Client: A phenylalanine sits among the aliphatic side chains of one helix in this site. What protein does it belong to?

Consultant: The target is SecB, a protein-export chaperone from Pseudomonadota. The structures and binding effects we discuss are all predicted by computation, and none is measured.

Client: Here is the target sequence: MSTTPPVDQPNQDLNQALNTLLATPLQVQAQYIKDLSFENPRVLEVLGKGLTTPPQLAVNIEVQAQGIGENHYEVILNTSVKAGGVENADQKKEDKDAGAAEGLFFLIELSYGGVFSLPKLPPEVLKPFLLIECPRLLFPFVRGIISDITKDSGLPPVLLAPVNFLELYEKGAQASKEAETPSKS

And here is the starting design, a 92-residue minibinder: QPREERLRRFKEGAARLAKAFGLKFPDFAVPDPDDPDSVSFDEPFPEDGDSFLYFYRLRNGGLLFILLDPDDYLYLVVFSGNRIVLFEEKLQ

Computed backbone of the complex, before any changes:
């Protein structure tokens, strides 16, 4: 059977190439807490009188990645959970630090890291993989750590909701492109 | 090549690769370009002007990328569990 170049009619060539590449492993070399802080300044007040209304929670999640050697990358999943002090932003100055102590029940900040070994990938695939899939793999450990620490806050433990890291990446990438260059289509 | 022509070629190549990959790996539930309810190939991720990128979460939890890079290489990359599948071809 006469064939065109593989680009247009590739079934046999594609199957062969896919079989050749299927054995490439993804390896998580290490996982660790890189930094952790927990401030719980109103614990005696909470224990003494309890709360009739749960405090508002503000959860912030950010992902960072950097190369640390040939085909090795550190991915840091940064998570902060702030209980209380959230609804007072418009009552207080919009300064990030000045109003936080009033109304704050606790603050936990966690930087959780992982080291990933990857094959050589196009940069356009590498970046979203490091910022979508790698943090997704780390997130269950972050959720566990946050829950375990907040059990000792005097309040019900915090169970982080599932995070859609693909949506997080899409929004971050769109915002970065709009800030860097005018939109053009 | 004009950007619109490169986009058209990307969409056609991406649909062809997604279909071929889905036939090879039916457990991944990849996008089906012949099924209007599956996934749209109308809007690639707006990453930059020289590359075009689709990426999707597969029903089995994996992550699929389809990329046309500035040198007209077309890639399909799947991350699923502890495995990575990489296919590349030069788009003629």
């Amino acid at each position: 059977m006469s064939t065109t170049p593989p680009v247009d009619q590739p079934n046999q060539d594609l199957n062969q190439a896919l079989n050749t590449l299927l054995a490439t492993p993804l390896q998580v070399q290490a996982q660790y807490i890189k930094d952790l802080s927990f401030e719980n300044p109103r614990v005696l007040e909470v224990l003494g009188k309890g709360l009739t209304t749960p405090p508002q929670l503000a959860v912030n999640i950010e992902v960072q990645a950097q190369g640390i050697g040939e085909n090795h990358y550190e991915v840091i999943l940064n998570t902060s959970v702030k209980a209380g002090g959230v609804e007072n932003a418009d009552q207080k100055k919009e300064d990030k630090d000045a109003g936080a102590a009033e109304g704050l029940f606790f603050l936990i900040e966690l930087s959780y890291g992982g080291v990933f070994s990857l094959p050589k990938l196009p940069p356009e695939v590498l970046k979203p993989f490091l910022l979508i899939e790698c943090p997704r793999l780390l997130f269950p450990f972050v959720r566990g750590i946050i829950s375990d620490i907040t059990k000792d806050s005097g309040l019900p433990p915090v169970l982080l909701a599932p995070v859609n890291f693909l949506e997080l990446y899409e929004k971050g990438a769109q915002a970065s492109k709009e800030a860097e260059t005018p939109s053009k289509s | 090549q004009p950007r619109e022509e490169r986009l058209r070629r990307f969409k056609e190549g991406a649909a062809r690769l997604a279909k071929a990959f889905g036939l090879k790996f039916p457990d991944f539930a990849v996008p089906d370009p012949d099924d209007p309810d599956s996934v749209s190939f109308d809007e690639p991720f707006p990453e930059d002007g020289d590359s075009f990128l689709y990426f999707y979460r597969l029903r089995n939890g994996g992550l699929l990328f389809i990329l046309l890079d500035p040198d007209d290489y077309l890639y399909l990359v799947v991350f699923s569990g502890n495995r990575i599948v990489l296919f590349e071809e030069k788009l003629q």

The first step changes the binder's phenylalanine 65 to tyrosine. On strand 2, it rests against target Val125, Pro128 and Phe129, the phenylalanine I mean. What happens?

Consultant: Computed binding goes down sharply, and the variant has no reliable docked position. The added hydroxyl probably crowds a nonpolar patch that offers it no hydrogen-bond partner.

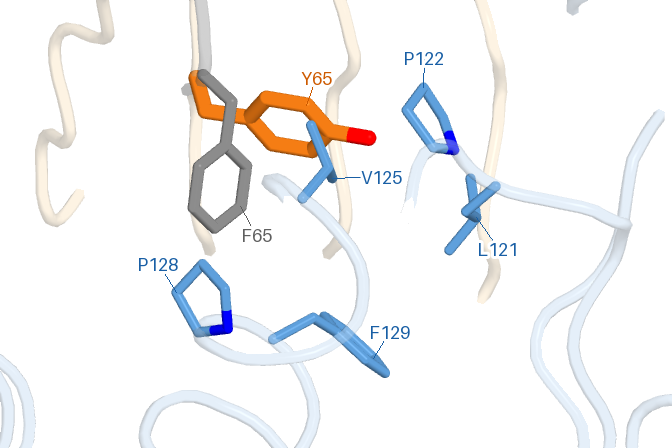
Phenylalanine 65 to tyrosine, overlaid on the parent's pose near Val125, Pro128 and Phe129, with the old side chain gray, the new one orange and target residues blue. Throughout, dashed lines are the polar contacts of just the one model drawn; the text goes by what most predictions agree on, which may be fewer bonds.

Client: On the same strand, Leu67 touches target Pro122, Glu124 and Val125. What about leucine 67 to isoleucine?

Consultant: That is predicted to bind far worse than the parent, meaning the best design so far. Ile67 keeps Glu124 and Val125 but loses Pro122, and the binder shifts. Branching nearer the backbone may spoil the fit.

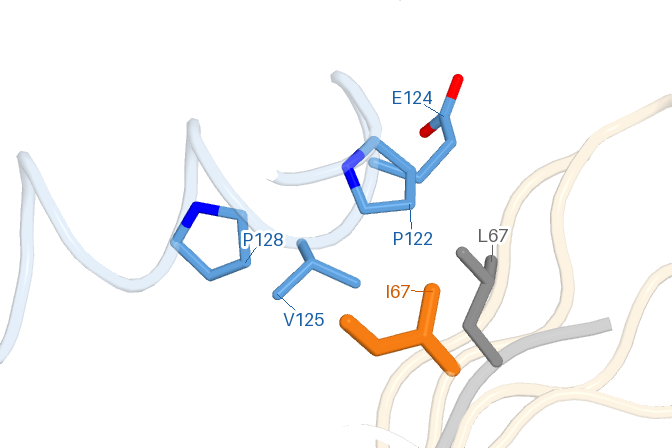
Leucine 67 to isoleucine, with target Pro122, Glu124 and Val125.

Client: Phe79, on strand 3, meets target Leu121, Val125 and Phe129. How does phenylalanine 79 to tryptophan fare?

Consultant: The modelled interface deteriorates severely, leaving the binder's placement uncertain. Tryptophan is still aromatic, but its double ring is probably too bulky for this space.

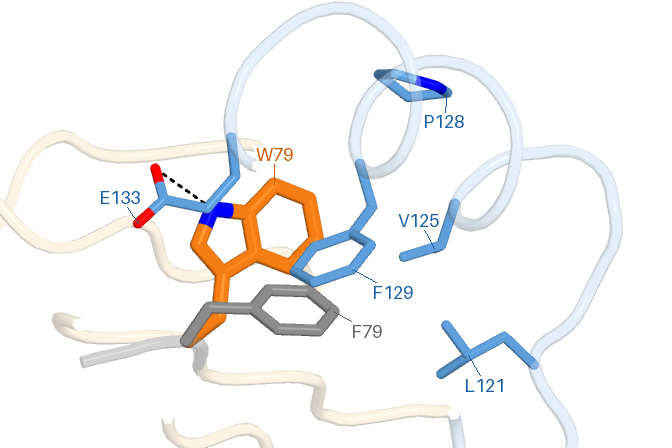
Phenylalanine 79 to tryptophan, with target Leu121, Val125 and Phe129.

Client: Next is phenylalanine 55 to methionine, on strand 1. The ring lies against target Ile132, Leu166, Tyr169 and Glu170.

Consultant: This design is predicted to bind better and becomes the parent. Met55 keeps Leu166 and Tyr169, gives up Ile132 and Glu170, and reaches Pro128. A flexible hydrophobic chain may settle between these target helices more easily than a rigid ring.

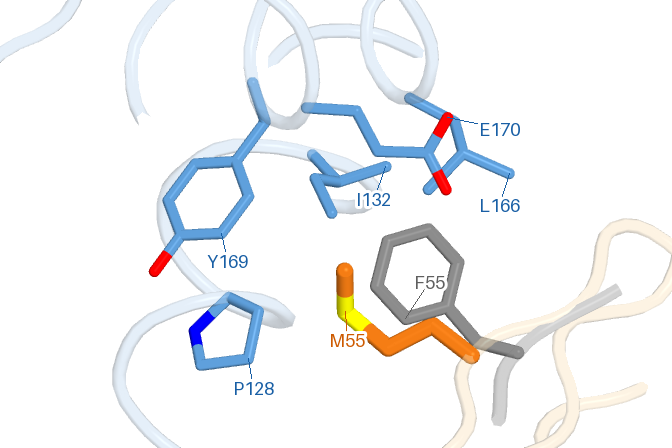
Phenylalanine 55 to methionine, with target Pro128, Ile132, Leu166 and Tyr169.

Client: With Met55 in place, what does phenylalanine 65 to glycine do? The ring still covers target Val125, Pro128 and Phe129.

Consultant: The predicted effect is strongly negative, and no dependable binding arrangement emerges. Removing the side chain presumably leaves the hydrophobic patch uncovered, and glycine may also loosen the strand.

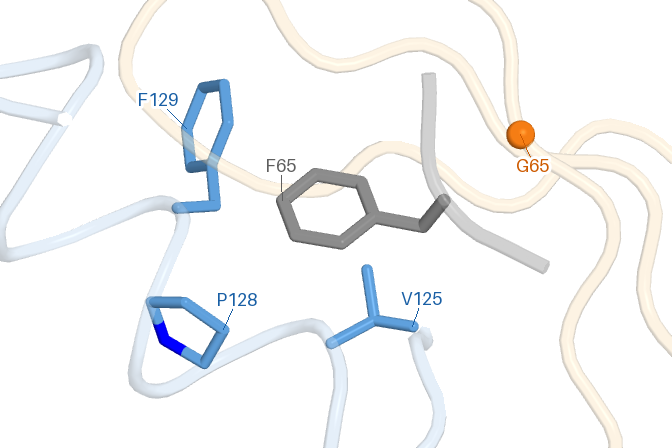
Phenylalanine 65 to glycine, overlaid on the parent's pose beside target Val125, Pro128 and Phe129.

Client: Leu63, also on strand 2, contacts target Ile132. What comes of leucine 63 to isoleucine?

Consultant: Computed binding goes up, so Ile63 joins Met55 in the parent. It holds Ile132 and adds Glu133. Elsewhere, the binder's Phe21 gains target Leu21, and its Phe79 trades Leu121 and Val125 for Leu26 and Glu133. Isoleucine suits strands well, and the benefit may come partly from this wider repacking.

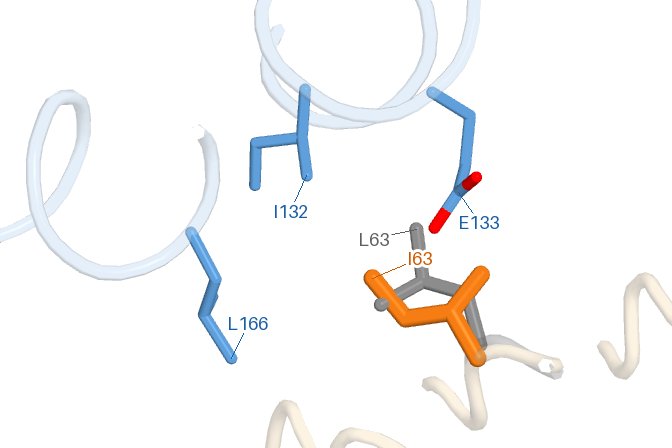
Leucine 63 to isoleucine, with target Ile132 and Glu133.

Client: Leu86, on strand 4, only grazes target Leu21 and Lys120. And leucine 86 to glutamine?

Consultant: Computed binding is essentially unchanged, and the parent keeps leucine. Gln86 hydrogen-bonds to the backbone of Lys120, while the binder's Phe87 picks up target Pro5. A hydrogen bond at the rim may do little more than replace one with water.

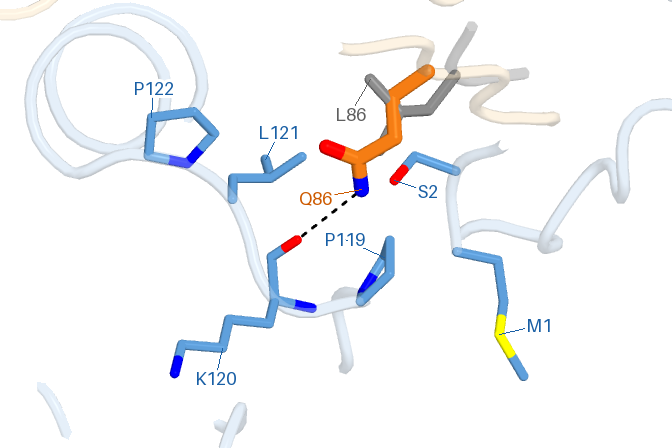
Leucine 86 to glutamine, with target Pro119, Lys120 and Leu121.

Client: This step tries phenylalanine 65 to tyrosine in the parent carrying Met55 and Ile63. The ring's target partners remain Val125, Pro128 and Phe129.

Consultant: The variant is expected to be a much weaker binder, again without a trustworthy pose. The neighboring replacements apparently make the patch no more welcoming to a hydroxyl.

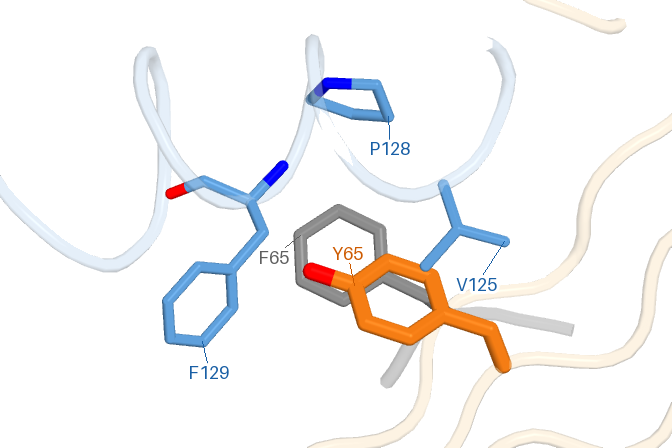
Phenylalanine 65 to tyrosine, with target Val125, Pro128 and Phe129.

Client: Phe79 now sits against target Leu26, Phe129, Glu133 and Leu137. What follows from phenylalanine 79 to glutamine?

Consultant: Computed binding goes down a long way, and the docking becomes doubtful. A polar amide is likely a poor substitute for a ring among leucines and a phenylalanine. Together with the tryptophan result, this suggests that both size and nonpolar character matter.

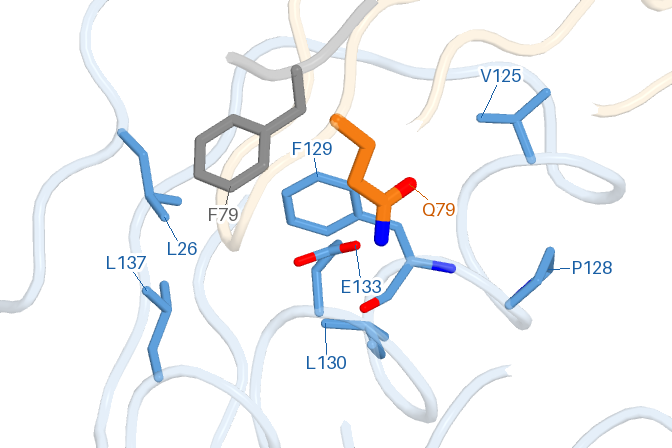
Phenylalanine 79 to glutamine, overlaid on the parent's pose among target Leu26, Phe129, Glu133 and Leu137.

Client: Arg57, on strand 1, forms a salt bridge with target Glu133, but also lies against the like-charged Arg136. What about arginine 57 to tyrosine?

Consultant: The predicted effect is negative and large. Tyr57 touches Ile132 and Leu166 and hydrogen-bonds to the target backbone at Phe165 and Leu166, while the binder's Phe21 and Val85 lose target Leu21. The salt bridge seems to be worth more than the new contacts and the relief from repulsion.

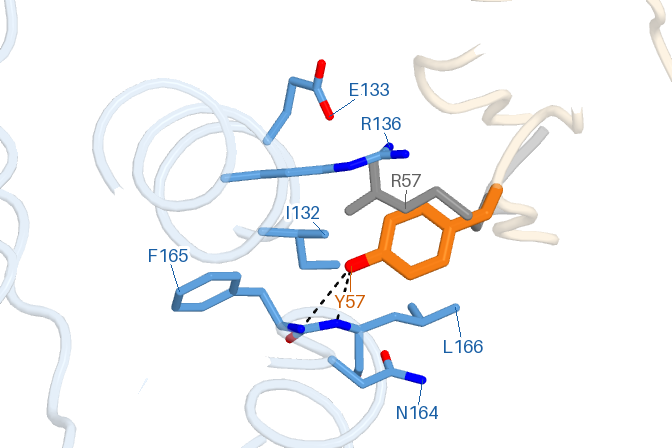
Arginine 57 to tyrosine, with target Ile132, Glu133, Arg136, Phe165 and Leu166.

Client: How about leucine 67 to glutamate, where the leucine meets target Pro122, Glu124 and Val125?

Consultant: It is predicted to bind much worse, with no convincing placement on SecB. The carboxylate would face nonpolar residues and another negative charge at Glu124. Since isoleucine also fares badly, leucine's shape probably counts as well as its hydrophobicity.

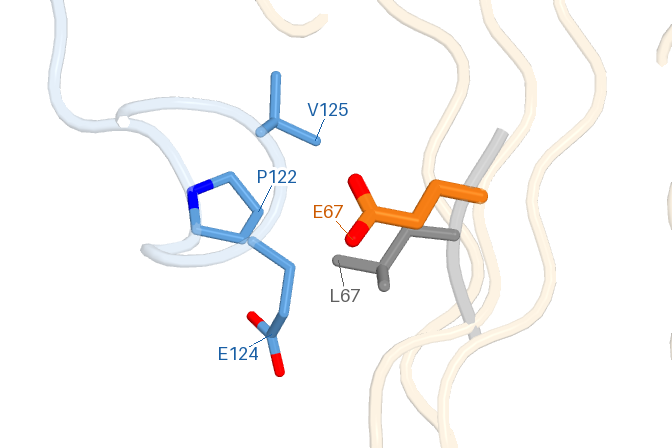
Leucine 67 to glutamate, overlaid on the parent's pose beside target Pro122, Glu124 and Val125.

Client: In the binder's first helix, Lys24 leans on target Leu18 and hydrogen-bonds to Asn19. What does lysine 24 to proline give?

Consultant: The modelled interface deteriorates. Pro24 makes no lasting contact with the target, and the binder's Ile63 loses Ile132. Proline cannot supply lysine's hydrogen bond, and it may distort the helix too.

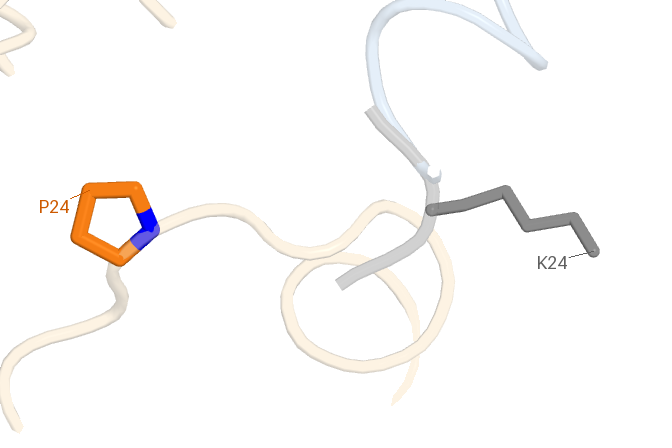
Lysine 24 to proline, with the old binder overlaid on the new pose and no target residue near enough to draw.

Client: Phe45 reaches from a binder loop to target Tyr169, Glu170 and Ala173. Suppose we change phenylalanine 45 to leucine?

Consultant: That is expected to be a weaker binder. Leu45 retains only Glu170, and contacts rearrange elsewhere, with the binder's Ile63 and Phe79 both leaving Glu133. Leucine probably lacks the reach and flat face to cover this stretch of helix.

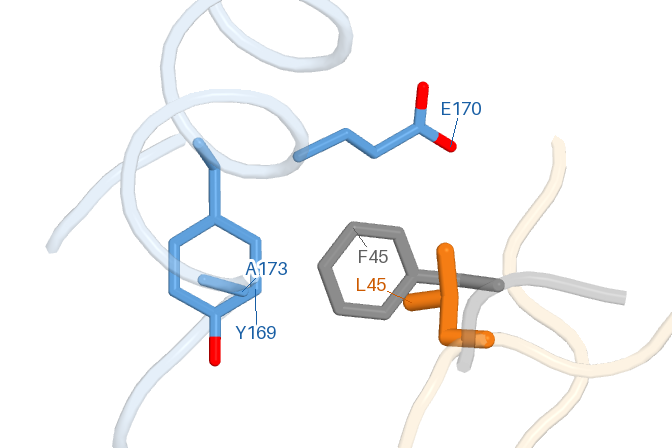
Phenylalanine 45 to leucine, with target Tyr169, Glu170 and Ala173.

Client: And phenylalanine 45 to lysine, replacing that same ring beside Tyr169, Glu170 and Ala173?

Consultant: Here too, computed binding goes down. Lys45 forms no stable target contact, even with Glu170, and the binder's Asp42 ends up near that like-charged glutamate. Both replacements suggest that this surface prefers an aromatic ring.

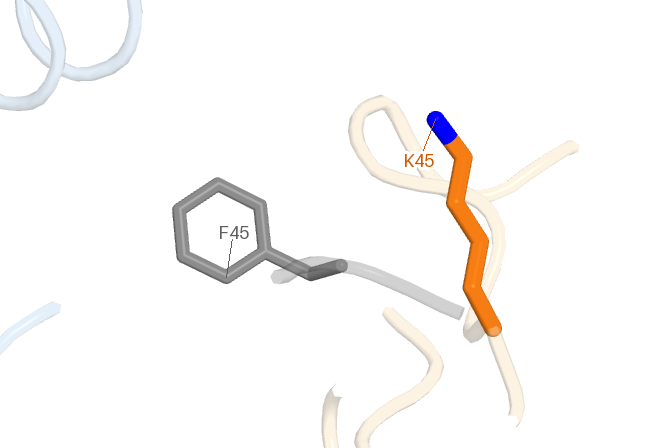
Phenylalanine 45 to lysine, with the old binder overlaid on the new pose and no target residue within drawing range.

Client: Gly61, on strand 2, hydrogen-bonds through its backbone to target Arg136. What is the result of glycine 61 to tryptophan?

Consultant: The modelled interface deteriorates greatly, and the pose can no longer be trusted. There may be no room for a large side chain, or the backbone may need a conformation that glycine adopts most easily.

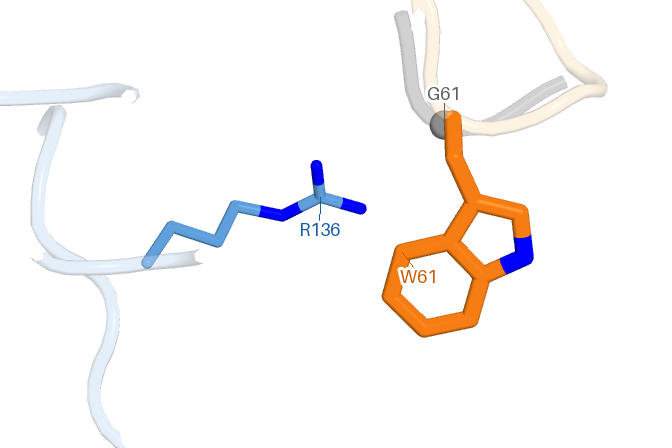
Glycine 61 to tryptophan, overlaid on the parent's pose next to target Arg136.

Client: Phe87, on strand 4, nestles against target Leu14, Ala17, Leu18 and Leu21. How does phenylalanine 87 to methionine compare?

Consultant: The design is predicted to bind far worse. Met87 has no persistent target contact, and the binder's Ile84 loses Phe129. This patch near the target's N-terminus seems to need a broad, rigid ring, so a swap that helps at position 55 does not transfer here.

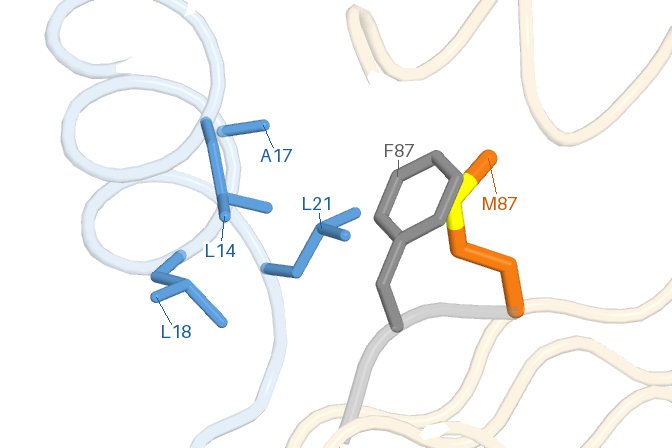
Phenylalanine 87 to methionine, with target Leu14, Ala17, Leu18 and Leu21.

Client: What about phenylalanine 79 to glutamate, with the ring's target neighbors still Leu26, Phe129, Glu133 and Leu137?

Consultant: A much weaker binder is expected, with no well-defined pose. Burying a charge among hydrophobic residues is costly, and Glu133 would probably repel it as well.

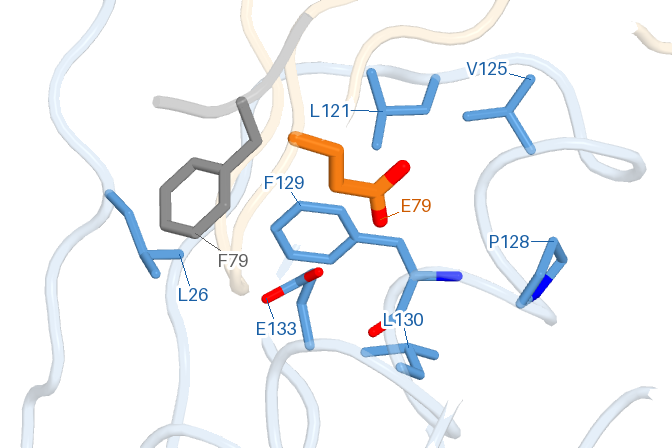
Phenylalanine 79 to glutamate, overlaid on the parent's pose near target Leu26, Phe129 and Glu133.

Client: Ser51, in a binder loop, touches target Glu124 and hydrogen-bonds to it. What happens with serine 51 to asparagine?

Consultant: The predicted effect is strongly negative. Yet Asn51 keeps both the contact and the hydrogen bond with Glu124, so the contacts do not explain the drop.

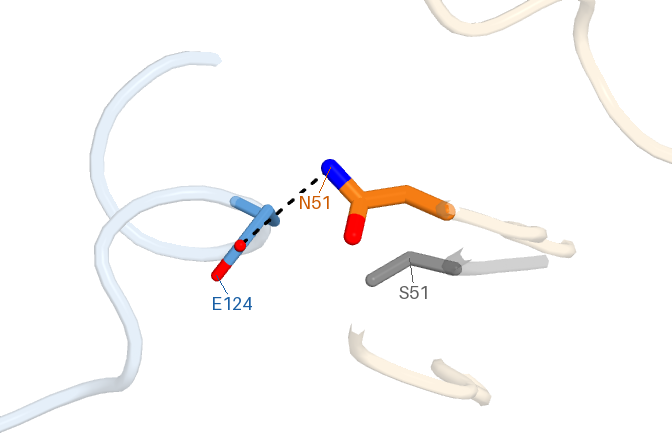
Serine 51 to asparagine, with target Glu124.

Client: Which design comes out best overall?

Consultant: The one carrying phenylalanine 55 to methionine and leucine 63 to isoleucine. It is predicted to bind far better than the starting design, and its interface is modelled with confidence.

Its sequence is: QPREERLRRFKEGAARLAKAFGLKFPDFAVPDPDDPDSVSFDEPFPEDGDSFLYMYRLRNGGILFILLDPDDYLYLVVFSGNRIVLFEEKLQ

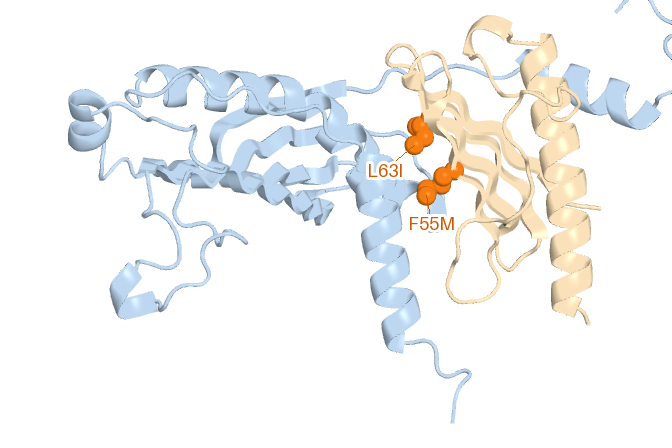
The final complex, with the target pale blue, the binder pale orange and the side chains that differ from the start as orange spheres.

Client: So what does SecB want from a binder?

Consultant: The predictions favor a closely fitted hydrophobic surface on the binder's strands. That means Phe65 over target Val125, Pro128 and Phe129, Phe79 between Leu26, Phe129 and Leu137, and Leu67 beside Pro122. They prefer flexible Met55 against Leu166 and Tyr169, and branched Ile63 against Ile132. On the flanks, they favor aromatic rings, with the binder's Phe45 at Tyr169 and its Phe87 on the patch from Leu14 to Leu21.

Among polar contacts, they favor keeping binder Arg57 paired with target Glu133, Lys24 with Asn19, Ser51 with Glu124, and the Gly61 backbone with Arg136. Binder position 86 tolerates either leucine or glutamine.

They argue against polar or charged groups at binder positions 65, 67 and 79, tryptophan at 61 or 79, proline at 24, and removing the rings at 45, 65 or 87. Even a similar side chain needs checking, because a small change of shape can bring a large loss in predicted binding.